# Mutating a minibinder against a bacterial DUF1330 domain-containing protein

Target, the DUF1330 domain-containing protein: MATAYWIAIYRSISDPQRHKKYAEIAGPAIAAAGGEFLARSGEFTSLYPDSAVRIVLIQFPSHEAALDCYNSDEYQRACAVLGDAVEREVRIVDALG

Starting minibinder, 63 residues: SEEERKELLRKLSKLFLKIARNKVYELISQGKKEEARKAAKEFMKIYNEYFKDVDDGDDDFGQ

The predicted pose of the binder on its target:
């Protein structure tokens, strides 16, 4: 099984308190699925103009593990808390090799 | 003090989650999916009982 990356790019965080509550639920859910945060920052260098305000990179042991995390009851509860508090794009992509 | 106790519990929470994640990762990597699911359930149960109220999520501010 190839490892996989969960890549999240936040375009806006309009309600930081709901985002914080999401993270309190999502962090443990991600850990329980075997996910490891490799990068998680609002500080980065944009080499081209863009609107990104936060970047998250998580490594999972497999694509299936990342999908299972997303579909888990705990992560979906976190998403319900998050609601429309952020605008983001999230992708799961397999590692090379 | 109560502040010192809460800070210790936050550190233990982060360590617990690191250990839990490492174990689940190892089991999945070995193809032991059912064992990984059982371990993940138990880790979440322990987390919710002992650590949920002291975890402040994304409190590293700026990362």
């Amino acid at each position: 099984m190839a490892t996989a990356y969960w890549i999240a790019i936040y375009r806006s965080i309009s309600d930081p308190q709901r985002h914080k509550k999401y993270a309190e639920i999502a962090g443990p859910a991600i850990a329980a699925a075997g996910g490891e945060f490799l990068a998680r920052s609002g500080e980065f260098t944009s080499l081209y103009p863009d609107s990104a305000v936060r970047i998250v990179l998580i490594q999972f042991p497999s694509h299936e593990a990342a999908l299972d995390c997303y579909n888990s009851d705990e992560y979906q509860r976190a998403c319900a808390v998050l609601g429309d508090a952020v605008e983001r794009e999230v992708r799961i992509v397999d590692a090379l090799g | 003090s109560e502040e010192e106790r809460k800070e210790l519990l936050r550190k233990l929470s982060k360590l617990f989650l690191k250990i839990a994640r490492n174990k689940v990762y190892e089991l999945i990597s070995q193809g032991k999916k059912e064992e990984a699911r059982k371990a993940a359930k138990e880790f979440m149960k322990i987390y919710n009982e002992y650590f949920k109220d002291v975890d402040d999520g994304d409190d590293d501010f700026g990362q």

The site centres on a target helix bearing P28, A31, A32 and A33, followed by a loop at G34 and G35. These residues offer small nonpolar surfaces and accessible backbone. Nearby are target P61 and the acidic E36, E64 and E74. The binder meets this surface with two helices and a C-terminal loop.

All structures and binding outcomes here are computed predictions, and none has been measured. Each variant is compared with the parent sequence, meaning the best design up to that point.

## V24F/G62S

Problem: What happens with V24F in binder helix 1 and G62S in the terminal loop?

Solution: The result is a large predicted loss. Binder V24 rests against target A32, A33 and G34, while G62 has no stable partner. The variant cannot be placed reliably. Phenylalanine may crowd the target backbone, though either mutation could be responsible.

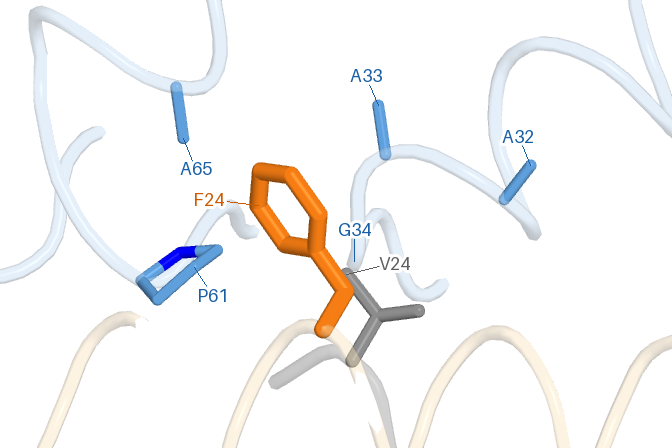
V24F near target A32, A33 and G34, with the old side chain gray, the new one orange and target residues blue. In every panel, a dashed line is a polar contact in that particular model; a bond that most other predictions lack is treated as absent in the text.

## R21F

Problem: How does R21F, in helix 1, affect binding?

Solution: Computed binding goes down sharply. Binder R21 lies along target A31, G34 and G35 and forms a salt bridge with E36. No dependable complex emerges with phenylalanine, which probably cannot replace arginine's flexible reach and polar tip.

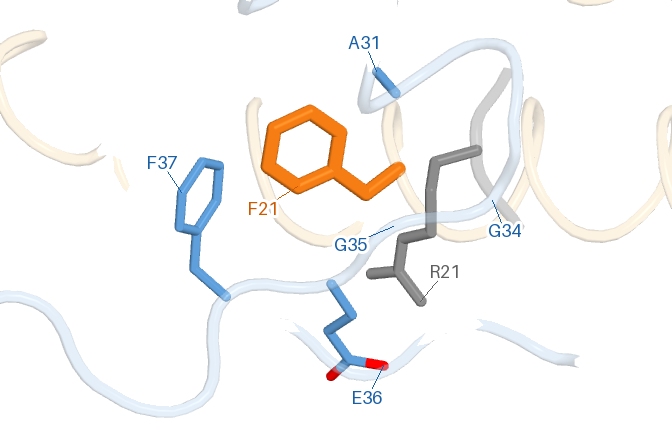
R21F beside target A31, G34, G35 and E36.

## M44Q

Problem: What does M44Q do in helix 2?

Solution: This variant is predicted to bind far more weakly. Binder M44 nestles against target P28, A32 and E74. Glutamine is similar in length, but its amide likely suits this largely nonpolar patch poorly. Its own contacts are uncertain.

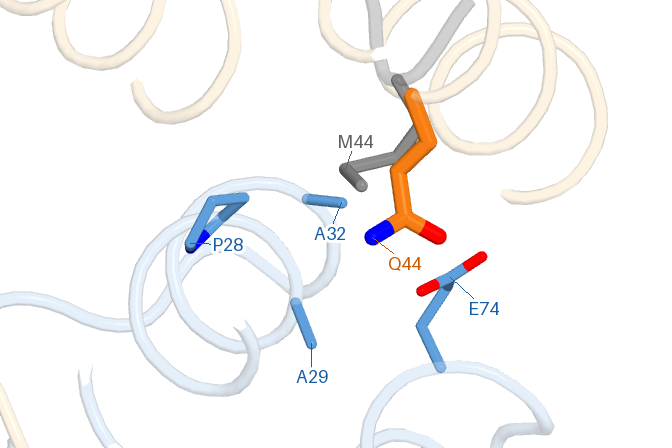
M44Q with target P28, A29, A32 and E74.

## N48Y/D58Q

Problem: What follows from pairing N48Y in helix 2 with D58Q in the loop?

Solution: A large predicted loss follows. Binder N48 only grazes target E74, and D58 holds no lasting contact. These sparse contacts do not explain the loss, and the variant gives no trustworthy structure to inspect.

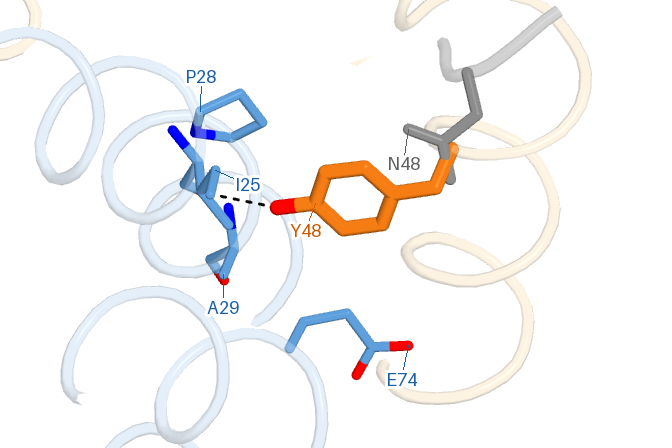
N48Y near target I25, P28, A29 and E74.

## I28M

Problem: How does the design respond to I28M in helix 1?

Solution: Computed binding is essentially unchanged, and the parent sequence stays. Binder I28 touches target P61. The longer methionine keeps that contact and reaches target A65, but binder A40 loses its packing against target A32. The two changes may offset each other.

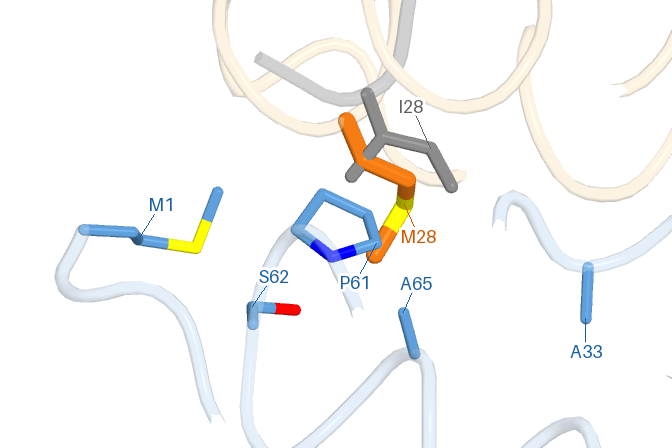
I28M beside target P61, S62 and A65.

## D56R

Problem: What is the effect of D56R, a charge reversal in the loop?

Solution: It brings a predicted gain and joins the parent sequence. Binder D56 brushes target K20 and E24, whereas R56 has no steady partner at this stage, so no new bond from it explains the gain. Replacing a negative charge with a positive one near target E24 may improve the electrostatics.

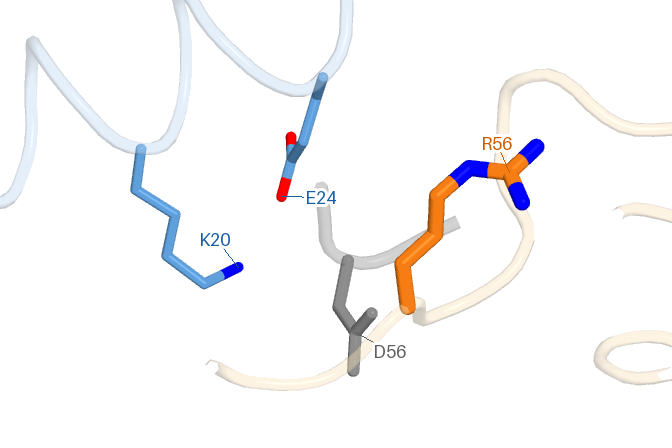
D56R with target K20 and E24.

## R21H/G57Q

Problem: With R56 in place, how do R21H in helix 1 and G57Q in the loop fare?

Solution: Computed binding falls steeply, with no reliable bound arrangement. Histidine is shorter than arginine and mostly neutral, so it probably cannot keep binder R21's salt bridge to target E36. That fits R21F, although replacing binder G57, which skims target K20, may also contribute.

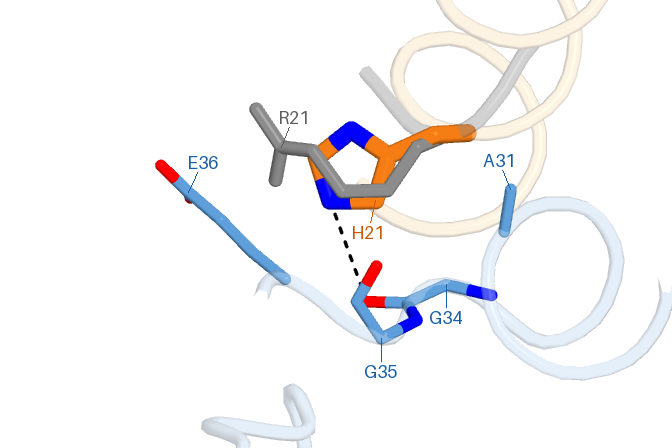
R21H near target A31, G34, G35 and E36.

## G57Y/G62V

Problem: What happens when G57Y/G62V replaces both loop glycines?

Solution: The variant is predicted to bind much more weakly, and its placement is uncertain. Binder G57 lightly contacts target K20, as G62 does target A23, F37, R40 and R54. Glycine permits tight turns and close approaches, which larger side chains may prevent.

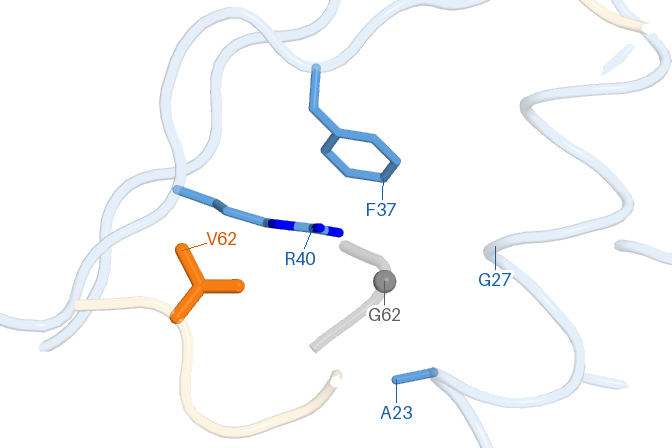
G62V, with the variant laid onto the earlier design's pose, near target A23, F37 and R40.

## Y47Q

Problem: What comes of Y47Q in helix 2?

Solution: The predicted loss is large. Binder Y47 leans on target P28, and aromatic rings often stack well against proline. Glutamine lacks that broad face, a plausible reason why no convincing complex forms in the model.

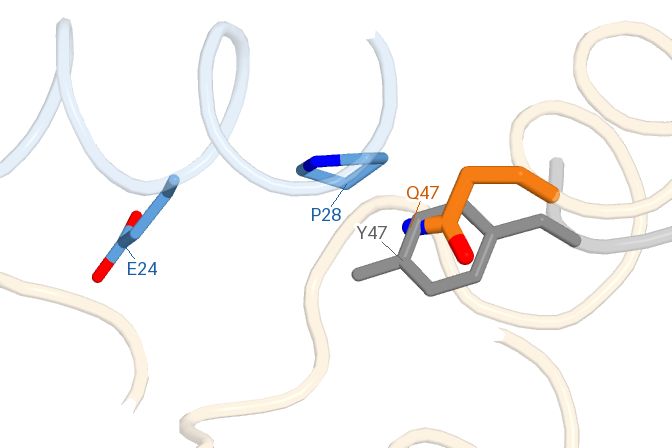
Y47Q beside target E24 and P28.

## K33Q/R37H/F61E/Q63K

Problem: How do K33Q/R37H in helix 2 and F61E/Q63K in the loop act together?

Solution: Computed binding goes down greatly. In the parent sequence, binder K33 and R37 form salt bridges with target E64, and F61 makes only glancing contacts. Binder Q63 hydrogen-bonds through its backbone to target Y10, Y22 and R88 and lies against Y22, A23, A26, I30 and F37. Lost charge pairing or a partly buried lysine could hurt, but the variant's geometry is unresolved and no mutation is isolated.

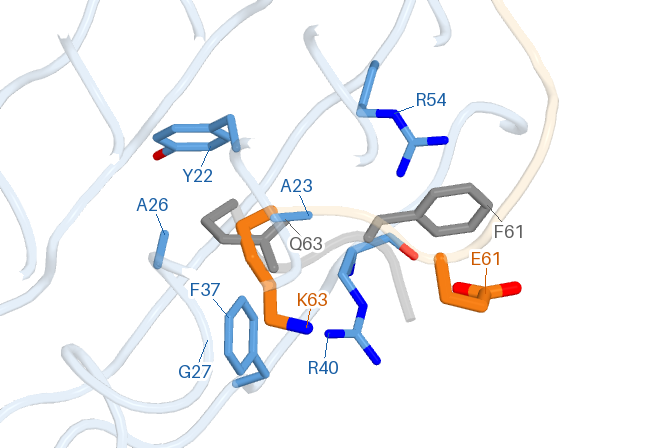
Q63K and F61E near target Y22, A23, F37, R40 and R54.

## R21Y/K33N/G57W/Q63W

Problem: What results from R21Y and K33N in the helices, plus G57W/Q63W in the loop?

Solution: They give a large predicted loss and no credible docking. The binder gives up the R21 and K33 charges that pair with target E36 and E64. Tryptophan may also be too bulky for binder Q63's place beside target Y22 and F37. These possible causes cannot be separated.

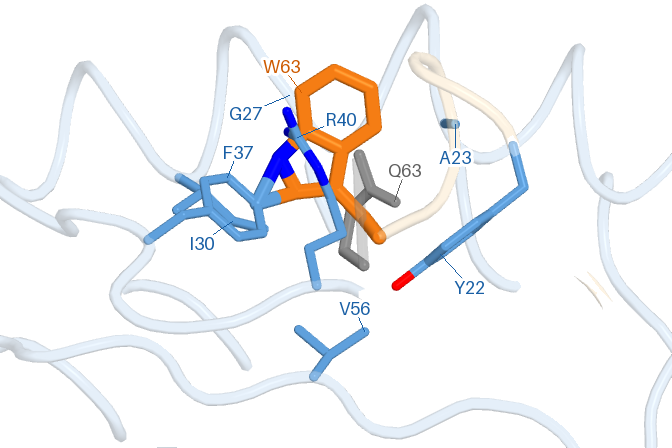
Q63W among target Y22, A23, I30 and F37.

## L17F/D58L/D59E/Q63T

Problem: How does L17F in helix 1 combine with D58L/D59E/Q63T in the loop?

Solution: Much weaker binding is predicted, and the new contacts are unclear. Binder L17 fits against target P28 and A31, while binder D58 and D59 just reach target K20 and R40, respectively. Phenylalanine might overfill the L17 site, or the shorter, branched threonine might lose Q63's packing. The aspartate mutations could matter too.

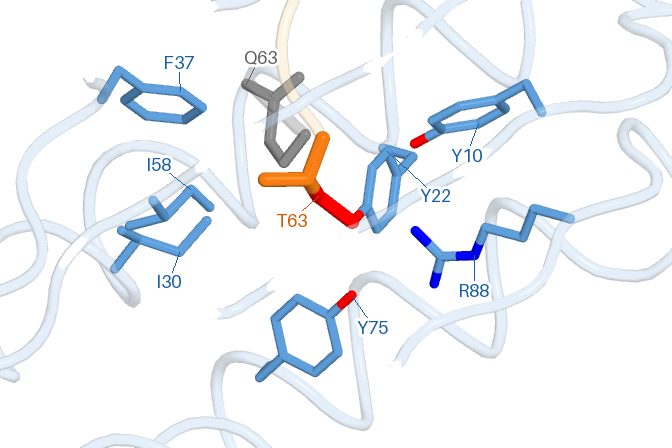
Q63T with target Y10, Y22, I30, F37 and R88.

## Y47M

Problem: What does Y47M, a flexible nonpolar replacement in helix 2, do?

Solution: Computed binding drops a long way. Unlike tyrosine, methionine scarcely reaches target P28, suggesting that hydrophobicity alone is insufficient. Loop contacts also shift: binder D55 gains a salt bridge to target K20 but approaches the like-charged E24, and binder R56 hydrogen-bonds to that glutamate's backbone.

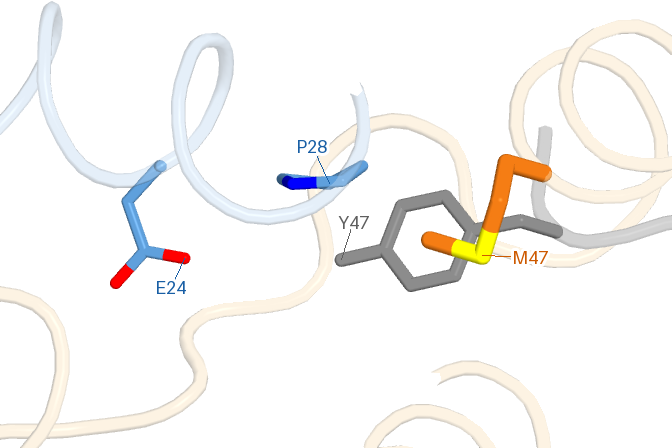
Y47M near target E24 and P28.

## V24W/Y25W

Problem: What happens when V24W/Y25W puts adjacent tryptophans in helix 1?

Solution: The pair produces a large predicted loss, with no well-defined complex. Binder V24 sits against target A32, A33 and G34, and binder Y25 against target G34 and P61. Crowding at position 24 would fit the V24F variant too, though neither variant changes that position alone.

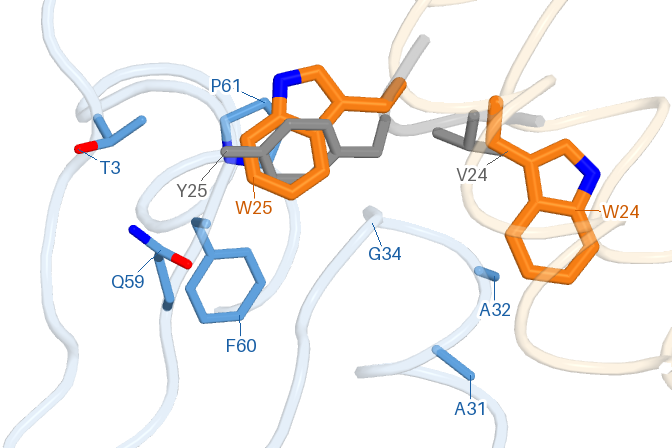
V24W and Y25W beside target A32, G34, Q59 and P61.

## Y25R/A40S

Problem: How do Y25R in helix 1 and A40S in helix 2 fare?

Solution: The variant is predicted to bind more tightly, and both mutations are carried forward. Binder R25 keeps tyrosine's packing against target G34 and P61. It adds hydrogen bonds to the backbone of target G34 and Q59 and to the Q59 side chain, plus a salt bridge to E36. Binder S40 hydrogen-bonds to the backbone of target A32, where alanine only packs.

Elsewhere, binder N48 gains a hydrogen bond to target E74 and binder Q63 meets target G27, while binder R21 loses its salt bridge and V24 its contact with target A32. Satisfying exposed backbone groups plausibly drives the gain, but neither mutation can take sole credit.

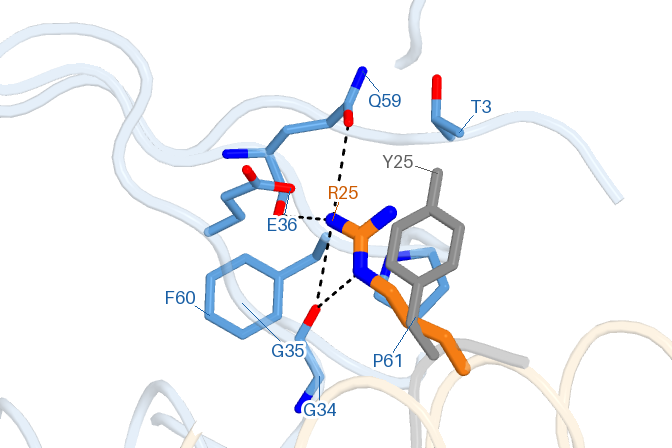
Y25R with target G34, E36, Q59 and P61.

## S13R/V24T/I28V/K33S

Problem: What follows from S13R/V24T/I28V in helix 1 with K33S in helix 2?

Solution: Computed binding goes up, and all four enter the parent sequence. Binder T24, about valine's size, retains target A33 and G34 and adds packing and a hydrogen bond to the backbone at A32. Binder V28 still touches target P61. Binder S33 trades lysine's salt bridge to target E64, and its packing there and on M1, for a hydrogen bond to E64.

Binder R13 grazes target P28, where serine has no steady contact. Binder R37 gains packing against target D68, while R25 loses its salt bridge and Q63 its contact with target G27. The threonine hydroxyl is an appealing explanation, but it is not tested alone.

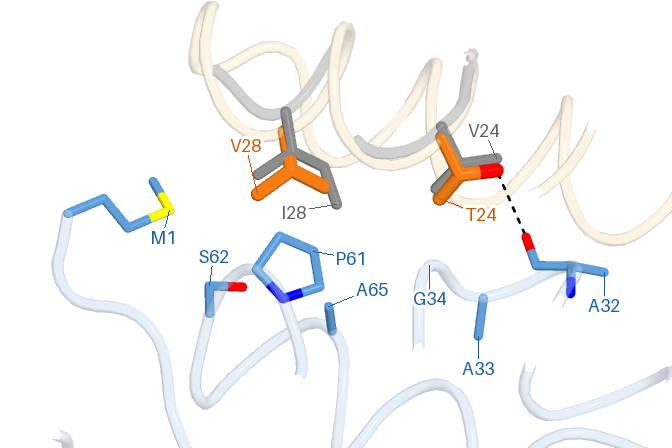
V24T and I28V near target A32, A33, G34 and P61.

## Y47T

Problem: How does this parent sequence respond to Y47T in helix 2?

Solution: It is predicted to bind more weakly with threonine. The short side chain hardly touches target P28, which tyrosine covers. As with glutamine and methionine, losing the ring's packing is the likely cost.

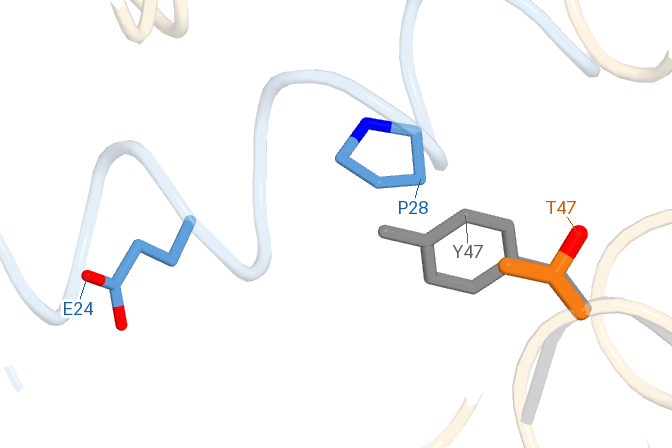
Y47T beside target E24 and P28.

## R25M/Y47W

Problem: What is the effect of R25M in helix 1 with Y47W in helix 2?

Solution: The outcome is a predicted loss, so neither is kept. Binder M25 still lies against target G34 and P61 but lacks arginine's hydrogen bonds to G34 and Q59. Binder W47 preserves contact with target P28. This points toward the missing hydrogen bonds, although a cost from tryptophan remains possible.

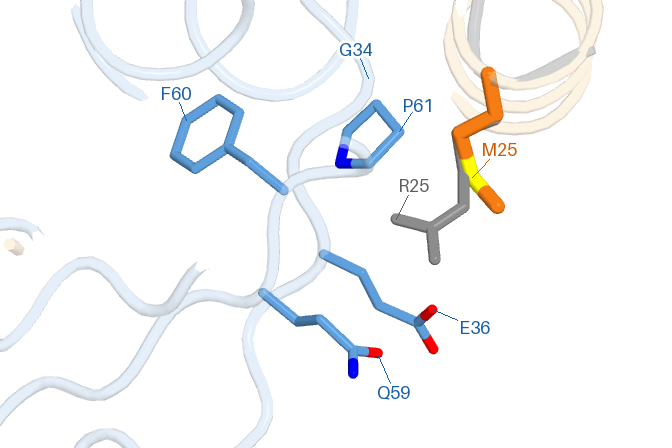
R25M with target G34, E36, Q59 and P61.

## D56R/Y25R/A40S/S13R/V24T/I28V/K33S

The best design overall: SEEERKELLRKLRKLFLKIARNKTRELVSQGKSEEARKASKEFMKIYNEYFKDVDRGDDDFGQ

With these seven mutations, it is predicted to bind far more tightly than the starting design, and its interface is modelled with confidence.

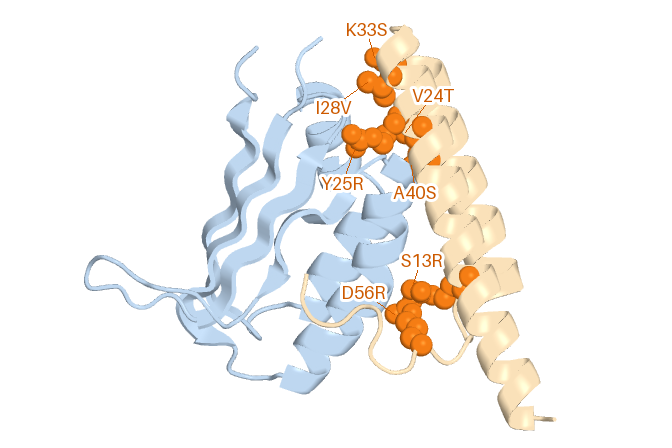
The whole final complex, with the target pale blue, the binder pale orange and side chains that differ from the start as orange spheres.

## What this target wants from a binder

The predictions favor nonpolar packing around target P28, A31 and A32, supplied by binder L17, M44 and Y47. Single mutations support keeping methionine at 44 and the aromatic tyrosine at 47.

Beside that patch, they favor hydrogen-bond donors that reach the target backbone. Small hydroxyl side chains at binder 24 and 40 serve target A32, while long arginines at binder 21 and 25 serve target G35, G34 and Q59. Binder position 28 appears to accept several nonpolar side chains against target P61.

Polar or positive side chains suit the acidic rim in the final model: binder S33 and R37 meet target E64, R37 also pairs with target D68, N48 with target E74, and R56 now touches target E24. Binder Q63 tucks against target Y22, A23 and F37.

The predictions argue against an aromatic residue at binder 21, glutamine at 44, and loss of the ring at 47. They also disfavor bulky rings at 24 and replacing G57, G62 or Q63, though that evidence comes only from combined mutations.